# Reading a nanobody interface on an OmpA-like domain

The starting design is a nanobody that sits against the strands, nearby loops and one helix of a bacterial OmpA-like domain-containing protein.

Target: MIGGLAGAAIGGGIGYKLDQQAKELQQIKDAEVRREEDRLVVTMSEAILFDLNSTALKSGAKQQLEKMAEVMVRYPENDILVTGHTDNTGSEKYNQDLSERRAKAVKNYLVLKGISARRITSMGFGETMPVASNATPEGRQKNRRVEIEIKPRQQPAS

Starting nanobody: QVQLQESGGGLVQAGGSLRLSCTVSGRTFSNYIMGWFRQAAGKGREFVAAMRWSDGRTYHTDSVKGRFTISKDSAKNTMYLQMNSLKPEDTAVYYCAHGALVRSGGRPSPLVNWGQGTQVTVSS

The predicted pose of the binder on its target:
């Protein structure tokens, strides 16, 4: 019964803030939120974000990303990494370029909506980081995605 | 578990060269990408170059193509960035990054780890 802060299993305030941020982000339509040990990962499918082979954001996706940015500005202690991913159809070079441009498009929109550029980085992985089998249409659809990682900023060595 | 250590930064005159190193230690996965990013003062972190570790395939941002070369020494688990014809606009903190596929909560996801960064300063 005595306070949980005496136990070795109790997380710090960072864990609590990530849980709070996750609850707010889970209200965003068409975004899947995962709470991991030291971060949040938000996944949005290619189909929600972009037209086929496009890097221009759909208007509905812009609305959801704006809501996401509104949450993110309230948690300034976190850095944000936007990663782009494809399935294995098309050339590796094409997929690398596409994923990089798509991740950058999402990053730029979040910056436009108030996220400090210093907090946010984008990276494309092309087809190299599948989360499901590329042998099935369903797996390929899961692989065509943008992931947004939200993690407390680590201090550099002083 | 993955630890990244950059080295090789410093001060150099415009037109000069530097070679950055990034040594990877700890547990890694077979399907991963190593990359270099840079961050100039007051700006966001931007992509410079990347390599798929398994086959050595490389990618470069357009602004460094032809001037920077990424390579590896698999025996030392070390990636290099050879930077030639350096310009003042190349001044930044350079970060090594490692991206690998992991499982979390039973679901696969990418994991990206960053090094501490190494300062490159190009004087005019």
């Amino acid at each position: 019964m005595i306070g949980g802060l005496a136990g070795a299993a109790i997380g710090g305030g960072i864990g609590y803030k990530l849980d709070q941020q996750a609850k707010e982000l889970q209200q965003i339509k068409d975004a899947e939120v995962r709470r991991e040990e030291d971060r949040l990962v938000v996944t949005m499918s290619e189909a929600i974000l972009f037209d086929l082979n496009s890097t221009a954001l759909k208007s509905g996706a812009k609305q959801q990303l704006e809501k996401m940015a509104e949450v993110m500005v309230r948690y300034p202690e976190n850095d944000i990494l936007v990663t782009g991913h494809t399935d294995n159809t098309g050339s590796e070079k094409y997929n690398q370029d596409l994923s990089e441009r798509r991740a950058k498009a999402v990053k730029n929109y979040l910056v436009l909506k108030g996220i400090s550029a210093r907090r946010i980085t984008s990276m494309g992985f092309g087809e190299t980081m599948p989360v499901a089998s590329n042998a099935t249409p369903e797996g390929r659809q899961k692989n065509r995605r943008v992931e947004i990682e939200i993690k407390p900023r680590q201090q550099p060595a002083s | 578990q993955v630890q990244l250590q950059e080295s090789g930064g410093g001060l150099v005159q415009a037109g000069g060269s530097l070679r950055l190193s990034c040594t990877v230690s700890g547990r890694t996965f077979s399907n991963y990408i190593m990359g270099w990013f840079r961050q100039a003062a007051g700006k966001g972190r931007e992509f410079v170059a990347a390599m798929r570790w398994s086959d050595g395939r490389t990618y470069h941002t357009d602004s460094v193509k032809g001037r920077f070369t990424i390579s590896k020494d698999s025996a030392k688990n070390t990636m290099y960035l050879q930077m030639n014809s350096l310009k003042p606009e190349d001044t930044a903190v350079y970060y090594c990054a490692h991206g690998a596929l992991v499982r979390s909560g039973g679901r696969p996801s990418p994991l990206v780890n960053w090094g501490q960064g190494t300062q490159v300063t190009v004087s005019s």

All structures and binding effects here are computed predictions, with no experimental measurement behind them. Numbering is sequential along each chain, not by an antibody scheme.

The binder's CDR3 loop stretches across the target from Glu32 to Val131. CDR1 meets target Phe125 and Thr128, CDR2 pairs with Glu92, and framework residues rest on Thr121 and Met123. Each trial changes the binder and is compared with the parent sequence, the best design up to that point.

## The three CDR loops

Trial 1. Ile33 in CDR1 lies against target Phe125 and Thr128, while Arg107 in CDR3 forms a salt bridge with target Glu32, close to the like-charged Arg34. Is modelled binding lower or higher after Ile33Val/Arg107Lys?

Prediction: Much lower, with no reliable pose. Both changes are conservative, but lost nonpolar surface or altered salt-bridge geometry could be responsible.

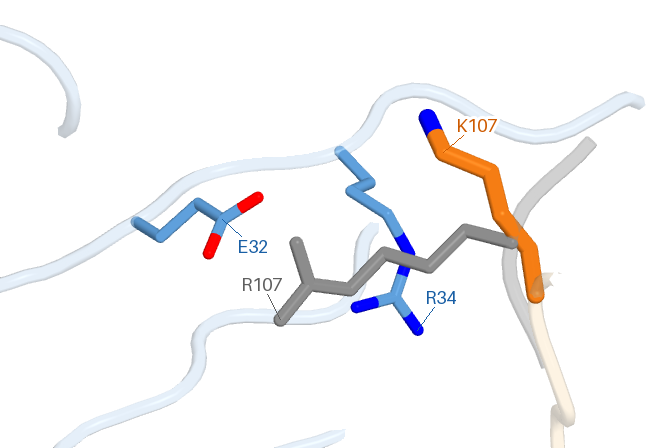
Arg107Lys near target Glu32 and Arg34, with the old side chain gray, the new one orange and target residues blue. Dashes in these pictures mark polar contacts in a single prediction; some don't hold up in repeat predictions, and the text doesn't count them.

Trial 2. Arg52 in CDR2 pairs with target Glu92, and Leu101 in CDR3 rests on target Met129 and Pro130. If we swap in Arg52Lys/Leu101Asn, does the modelled binder hold on any differently?

Prediction: Yes, it loses hold, and its placement is uncertain. Polar asparagine may suit that nonpolar patch poorly, though the lysine could also contribute.

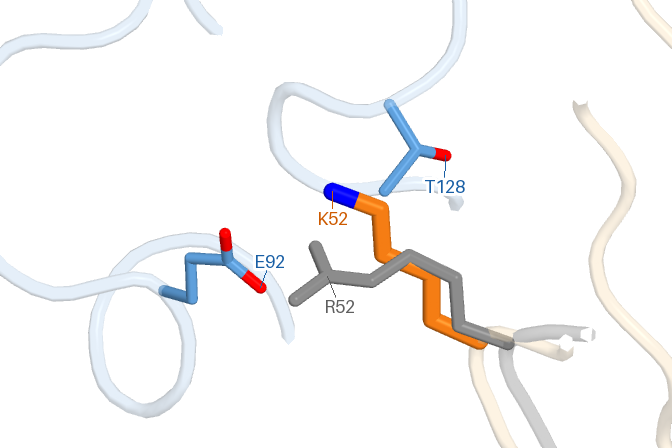
Arg52Lys with target Glu92 and Thr128.

Trial 3. Ile33 contacts target Phe125 and Thr128, and Pro108 in CDR3 touches target Val131. Evaluate Ile33Tyr/Pro108Phe in the model: better binder, worse binder, or equivalent?

Prediction: A far worse binder, without a dependable pose. Either aromatic ring might be too bulky for its site.

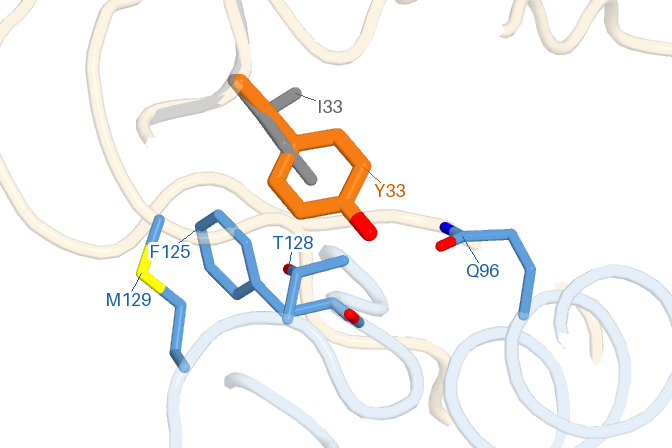
Ile33Tyr near target Phe125, Thr128 and Met129.

Trial 4. Tyr32 in CDR1 grazes target Met129, and Leu111 in CDR3 grazes target Arg39. Is Tyr32Ile/Leu111Met expected to bind more tightly than the parent sequence?

Prediction: No; binding is much weaker, and no trustworthy pose emerges. Such marginal contacts do not explain the loss.

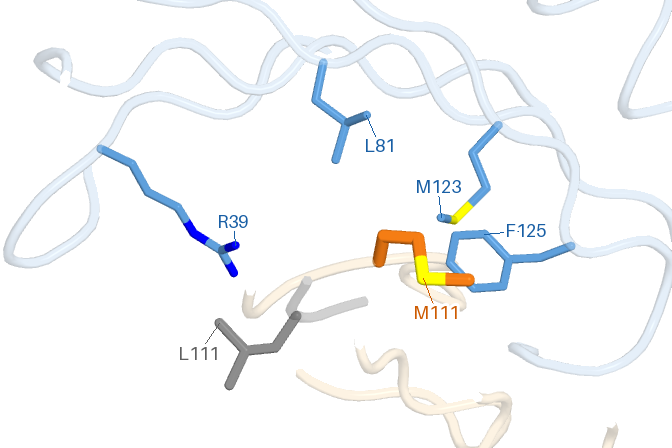
Leu111Met near target Arg39, Leu81 and Phe125.

Trial 5. Arg57 in CDR2 also makes a salt bridge to target Glu92. Is computed binding lower or higher after Arg57Lys?

Prediction: Lower, with the pose in doubt. Lysine keeps the charge, so arginine's broader hydrogen-bonding group may help in this parent sequence.

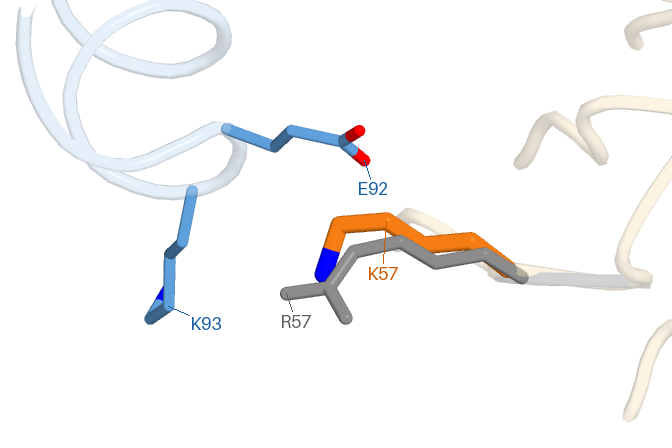
Arg57Lys beside target Glu92 and Lys93.

## CDR3 and the CDR2 contacts with Glu92

Trial 6. Ser104 in CDR3 touches target Glu36 and hydrogen-bonds to it. With Ser104Ala swapped in, does the modelled grip differ?

Prediction: Yes, it loosens, and the binder cannot be placed reliably. Alanine lacks the hydroxyl that bonds to the carboxylate, a likely cause. The starting design remains the parent sequence.

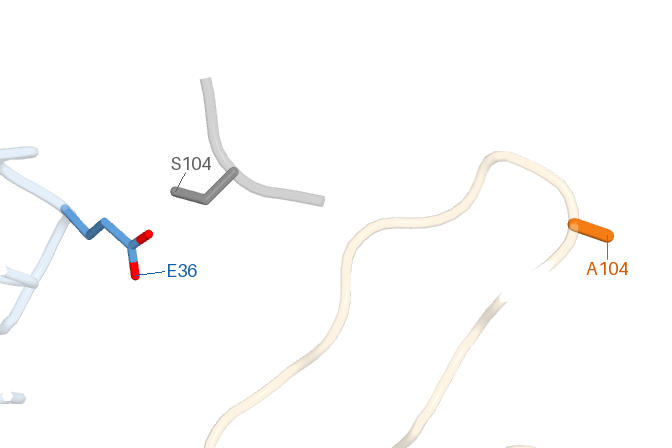
Ser104Ala beside target Glu36.

Trial 7. Pro108 sits against Val131 in a target loop. Evaluate Pro108Lys in the model: better, worse, or equivalent?

Prediction: A far better binder, and the new parent sequence. Lys108 still touches Val131, while binder Pro110 gains contact with target Met129 and Leu111 settles against target Arg39. Binder Asn31 loses its hydrogen bond to target Thr128, and binder Asp55 no longer sits close to the like-charged Glu92. Removing proline's backbone constraint may let CDR3 fit better, and the added charge could also help.

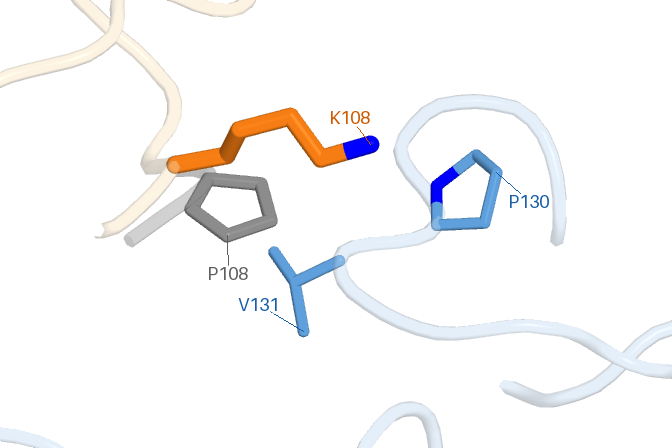
Pro108Lys with target Pro130 and Val131.

Trial 8. Leu111 now leans on target Arg39. Is Leu111Trp predicted to bind more tightly than the parent sequence?

Prediction: No; binding is far weaker. The binder takes a different pose, with Trp111 against target Thr128 and Met129 and hydrogen-bonded to Thr128. The large ring probably cannot fit where leucine does.

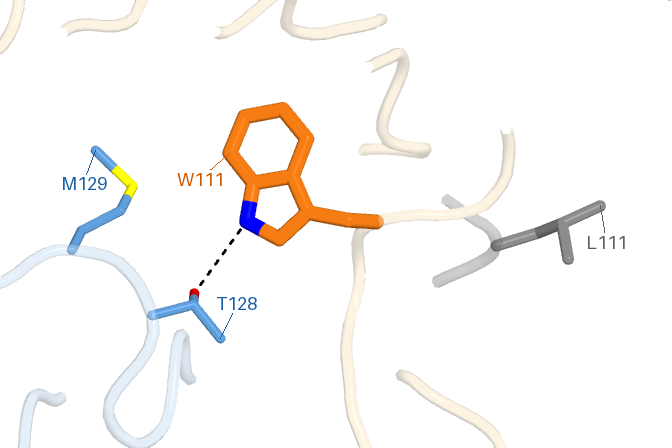
Leu111Trp with target Thr128 and Met129.

Trial 9. Leu101 covers target Met129 and Pro130. Is modelled binding lower or higher after Leu101Phe?

Prediction: Much lower, with no convincing pose. Phenylalanine is also hydrophobic, so the site appears sensitive to size and shape.

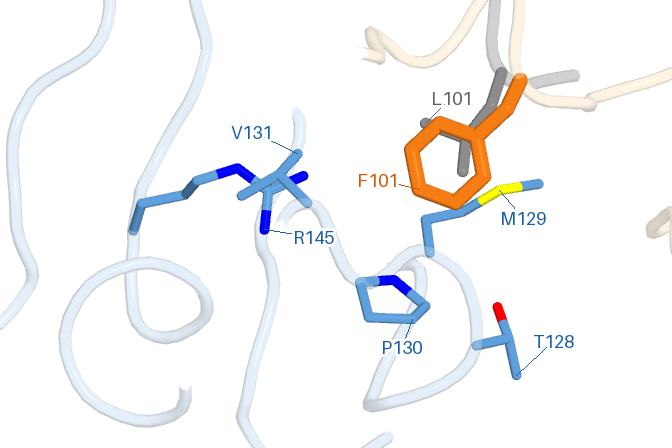
Leu101Phe near target Met129, Pro130 and Val131.

Trial 10. Arg57 touches and pairs with target Glu92. Pro110 in CDR3 contacts target His85, Met129 and Glu147, and its backbone hydrogen-bonds to Arg39. If we swap in Arg57Lys/Pro110Val, does the modelled hold differ?

Prediction: Yes, it holds on better, and both changes enter the parent sequence. Lys57 keeps the salt bridge. Val110 lies against target His85, Phe125 and Met129, with backbone hydrogen bonds to both Arg39 and Glu147, and binder Asn31 regains its bond to Thr128. Unlike proline, valine has a backbone NH to donate. That is a plausible source of the gain, since Arg57Lys alone fares worse in the earlier background, but Pro110Val is not tested separately.

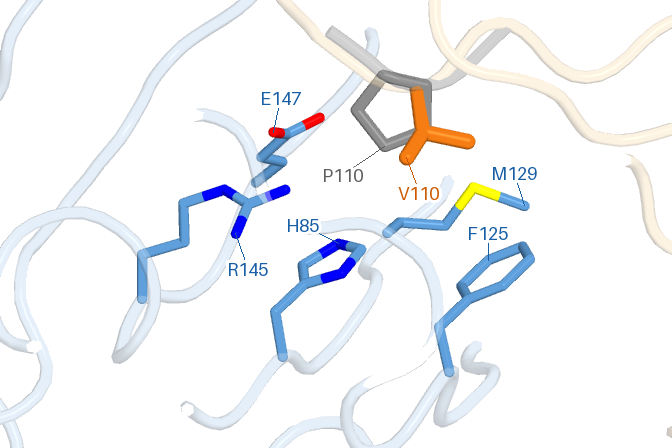
Pro110Val among target His85, Phe125, Met129 and Glu147.

Trial 11. Lys108 rests on target Val131. Evaluate Lys108Arg in the model: better, worse, or equivalent?

Prediction: About equivalent, so lysine stays. Arg108 keeps the contact, suggesting that either long, flexible, positive side chain serves.

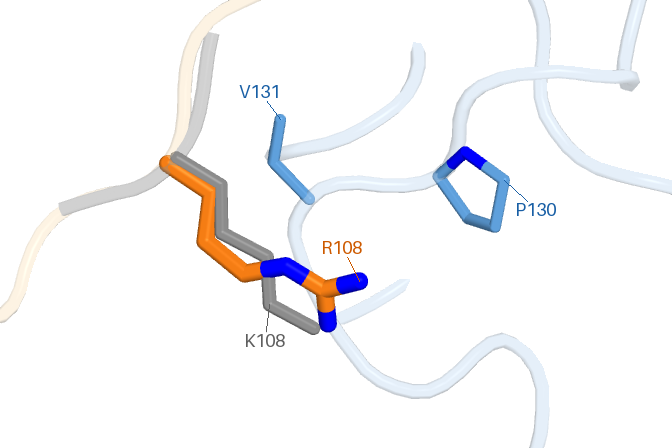
Lys108Arg with target Pro130 and Val131.

Trial 12. Lys108 again starts against target Val131. Is Lys108Pro, which restores the original residue, expected to bind more tightly?

Prediction: No; binding is far weaker. Pro108 still touches Val131, but the pose shifts. Binder Arg52 loses target Glu92, Asn31 loses Thr128, and Phe37 loses Met123. Binder Phe47 picks up Met123 and Tyr59 bonds to Thr128, but Asp62 approaches the like-charged target Asp97. Position 108 seems to influence how the whole binder sits.

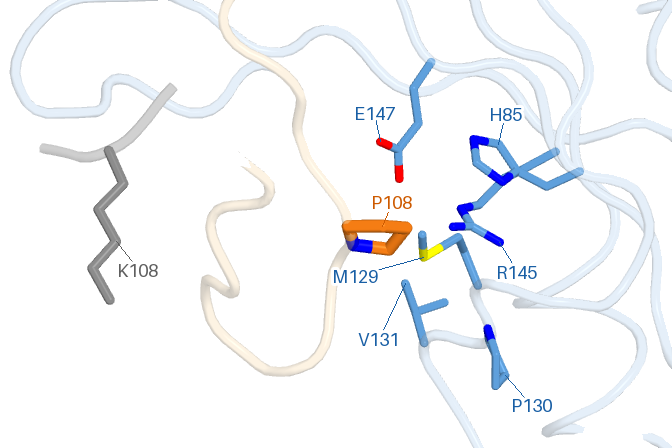
Lys108Pro near target Met129, Pro130 and Val131.

Trial 13. Arg52 forms a salt bridge with target Glu92, and Ser104 now simply touches target Glu36. Is computed binding lower or higher after Arg52His/Ser104Thr?

Prediction: Neither; essentially the same, and the parent sequence stands. His52 gives up the salt bridge and contacts target Thr128, while Thr104 hydrogen-bonds to Glu36. Hydrogen bonds to target Arg39 pass from binder Ser109 and Val110 to the backbone of Val112, which also bonds to target Glu149. Gains and losses may cancel.

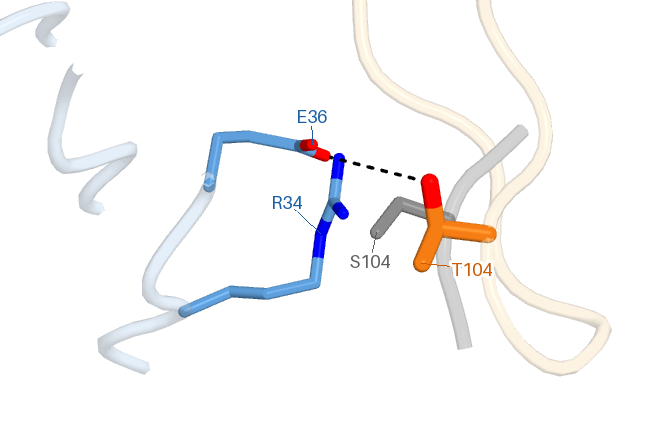
Ser104Thr with target Arg34 and Glu36.

## The flanks of CDR3

Trial 14. Val102 only brushes target Arg39. With Val102Glu swapped in, does the modelled binder hold on differently?

Prediction: Not really, so valine stays. Despite its opposite charge, Glu102 also just brushes Arg39, suggesting a peripheral position.

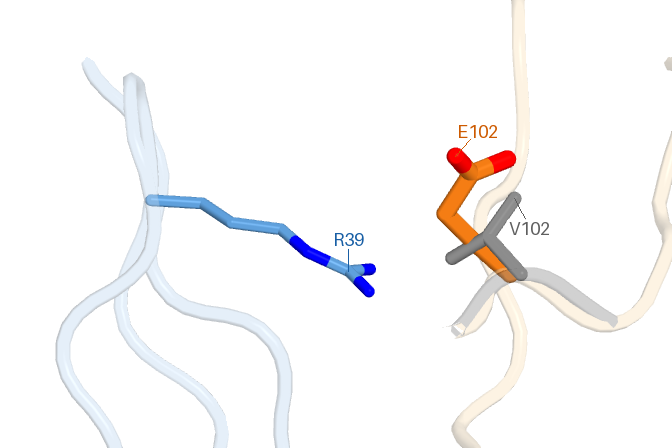
Val102Glu near target Arg39.

Trial 15. Val112 sits against Leu81 on a target strand. Evaluate Val112His in the model: better, worse, or equivalent?

Prediction: A far worse binder, with no credible pose. A larger, polar ring probably suits this hydrophobic spot poorly.

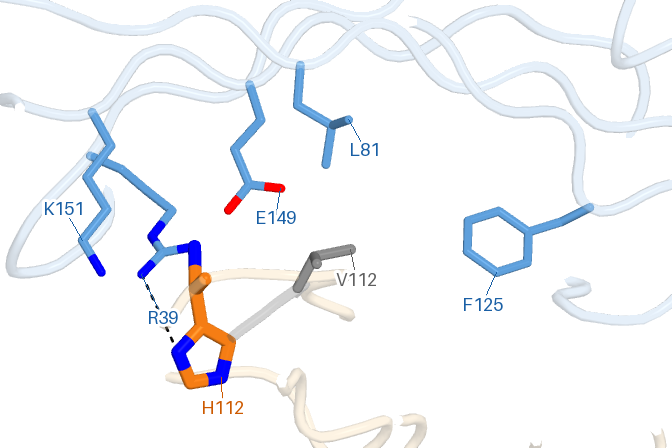
Val112His near target Leu81, Phe125 and Glu149.

Trial 16. Gly99 and Ala100 each make only faint contact with target Met129. Is Gly99Trp/Ala100Tyr predicted to bind more tightly than the parent sequence?

Prediction: No; binding is weaker. Trp99 reaches target Leu81, Met123 and Phe125, and Tyr100 hydrogen-bonds to target Glu37. CDR3 gains other contacts too, but binder Asn31, Ser104 and Ser109 lose theirs with target Thr128, Glu36 and Arg39, respectively. The added bulk may disturb the existing fit.

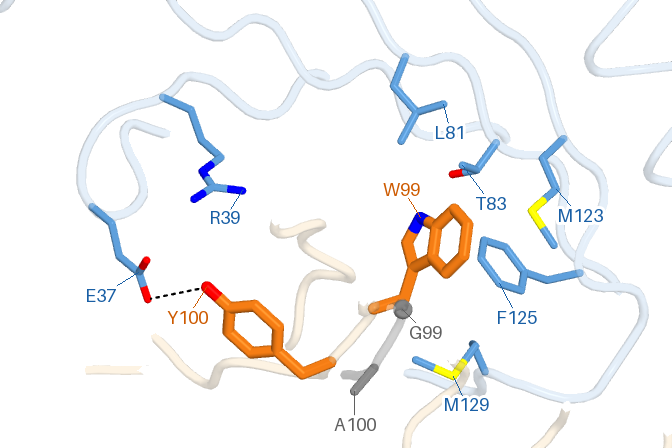
Gly99Trp/Ala100Tyr near target Glu37, Leu81, Met123 and Phe125.

## The whole interface

The best design comes from trial 10 and carries Arg57Lys/Pro108Lys/Pro110Val. It is predicted to bind far better than the start, with a confidently modelled interface.

Final nanobody: QVQLQESGGGLVQAGGSLRLSCTVSGRTFSNYIMGWFRQAAGKGREFVAAMRWSDGKTYHTDSVKGRFTISKDSAKNTMYLQMNSLKPEDTAVYYCAHGALVRSGGRKSVLVNWGQGTQVTVSS

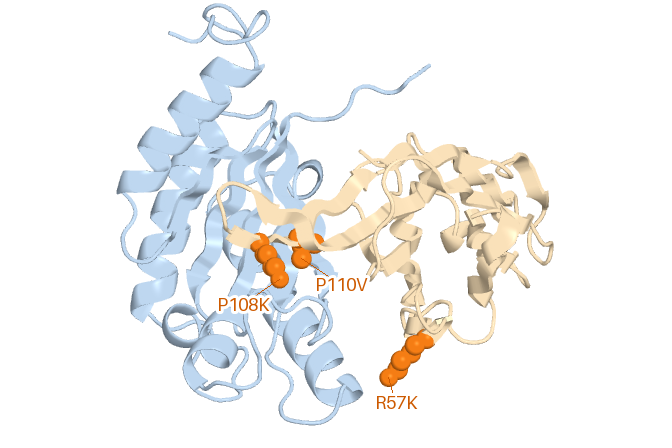
The final complex, with the target pale blue, the binder pale orange and side chains that differ from the start as orange spheres.

The predictions favor a CDR3 with lysine or arginine at binder position 108, beside target Val131. They favor modest aliphatic side chains on the target's nonpolar surface: Leu101 on Met129, Val112 on Leu81, and Val110 against His85, Phe125 and Met129, although Val110 is supported only alongside Lys57. Leu111 lies along target Arg39, and the backbone at 110 bonds to Arg39 and Glu147.

Around this center, the favored design offers a hydroxyl at 104 near target Glu36, Arg107 for Glu32, and positive residues at 52 and 57 for Glu92, though His52 is tolerated together with Thr104. Binder Ile33 meets Phe125, and framework Phe37 and Arg45 rest on Thr121. Position 102 accepts valine or glutamate.

The predictions argue against proline at 108, alanine at 104, phenylalanine at 101, tryptophan at 111, histidine at 112, and paired aromatic rings at 99 and 100. On this surface, they favor a close fit over added bulk.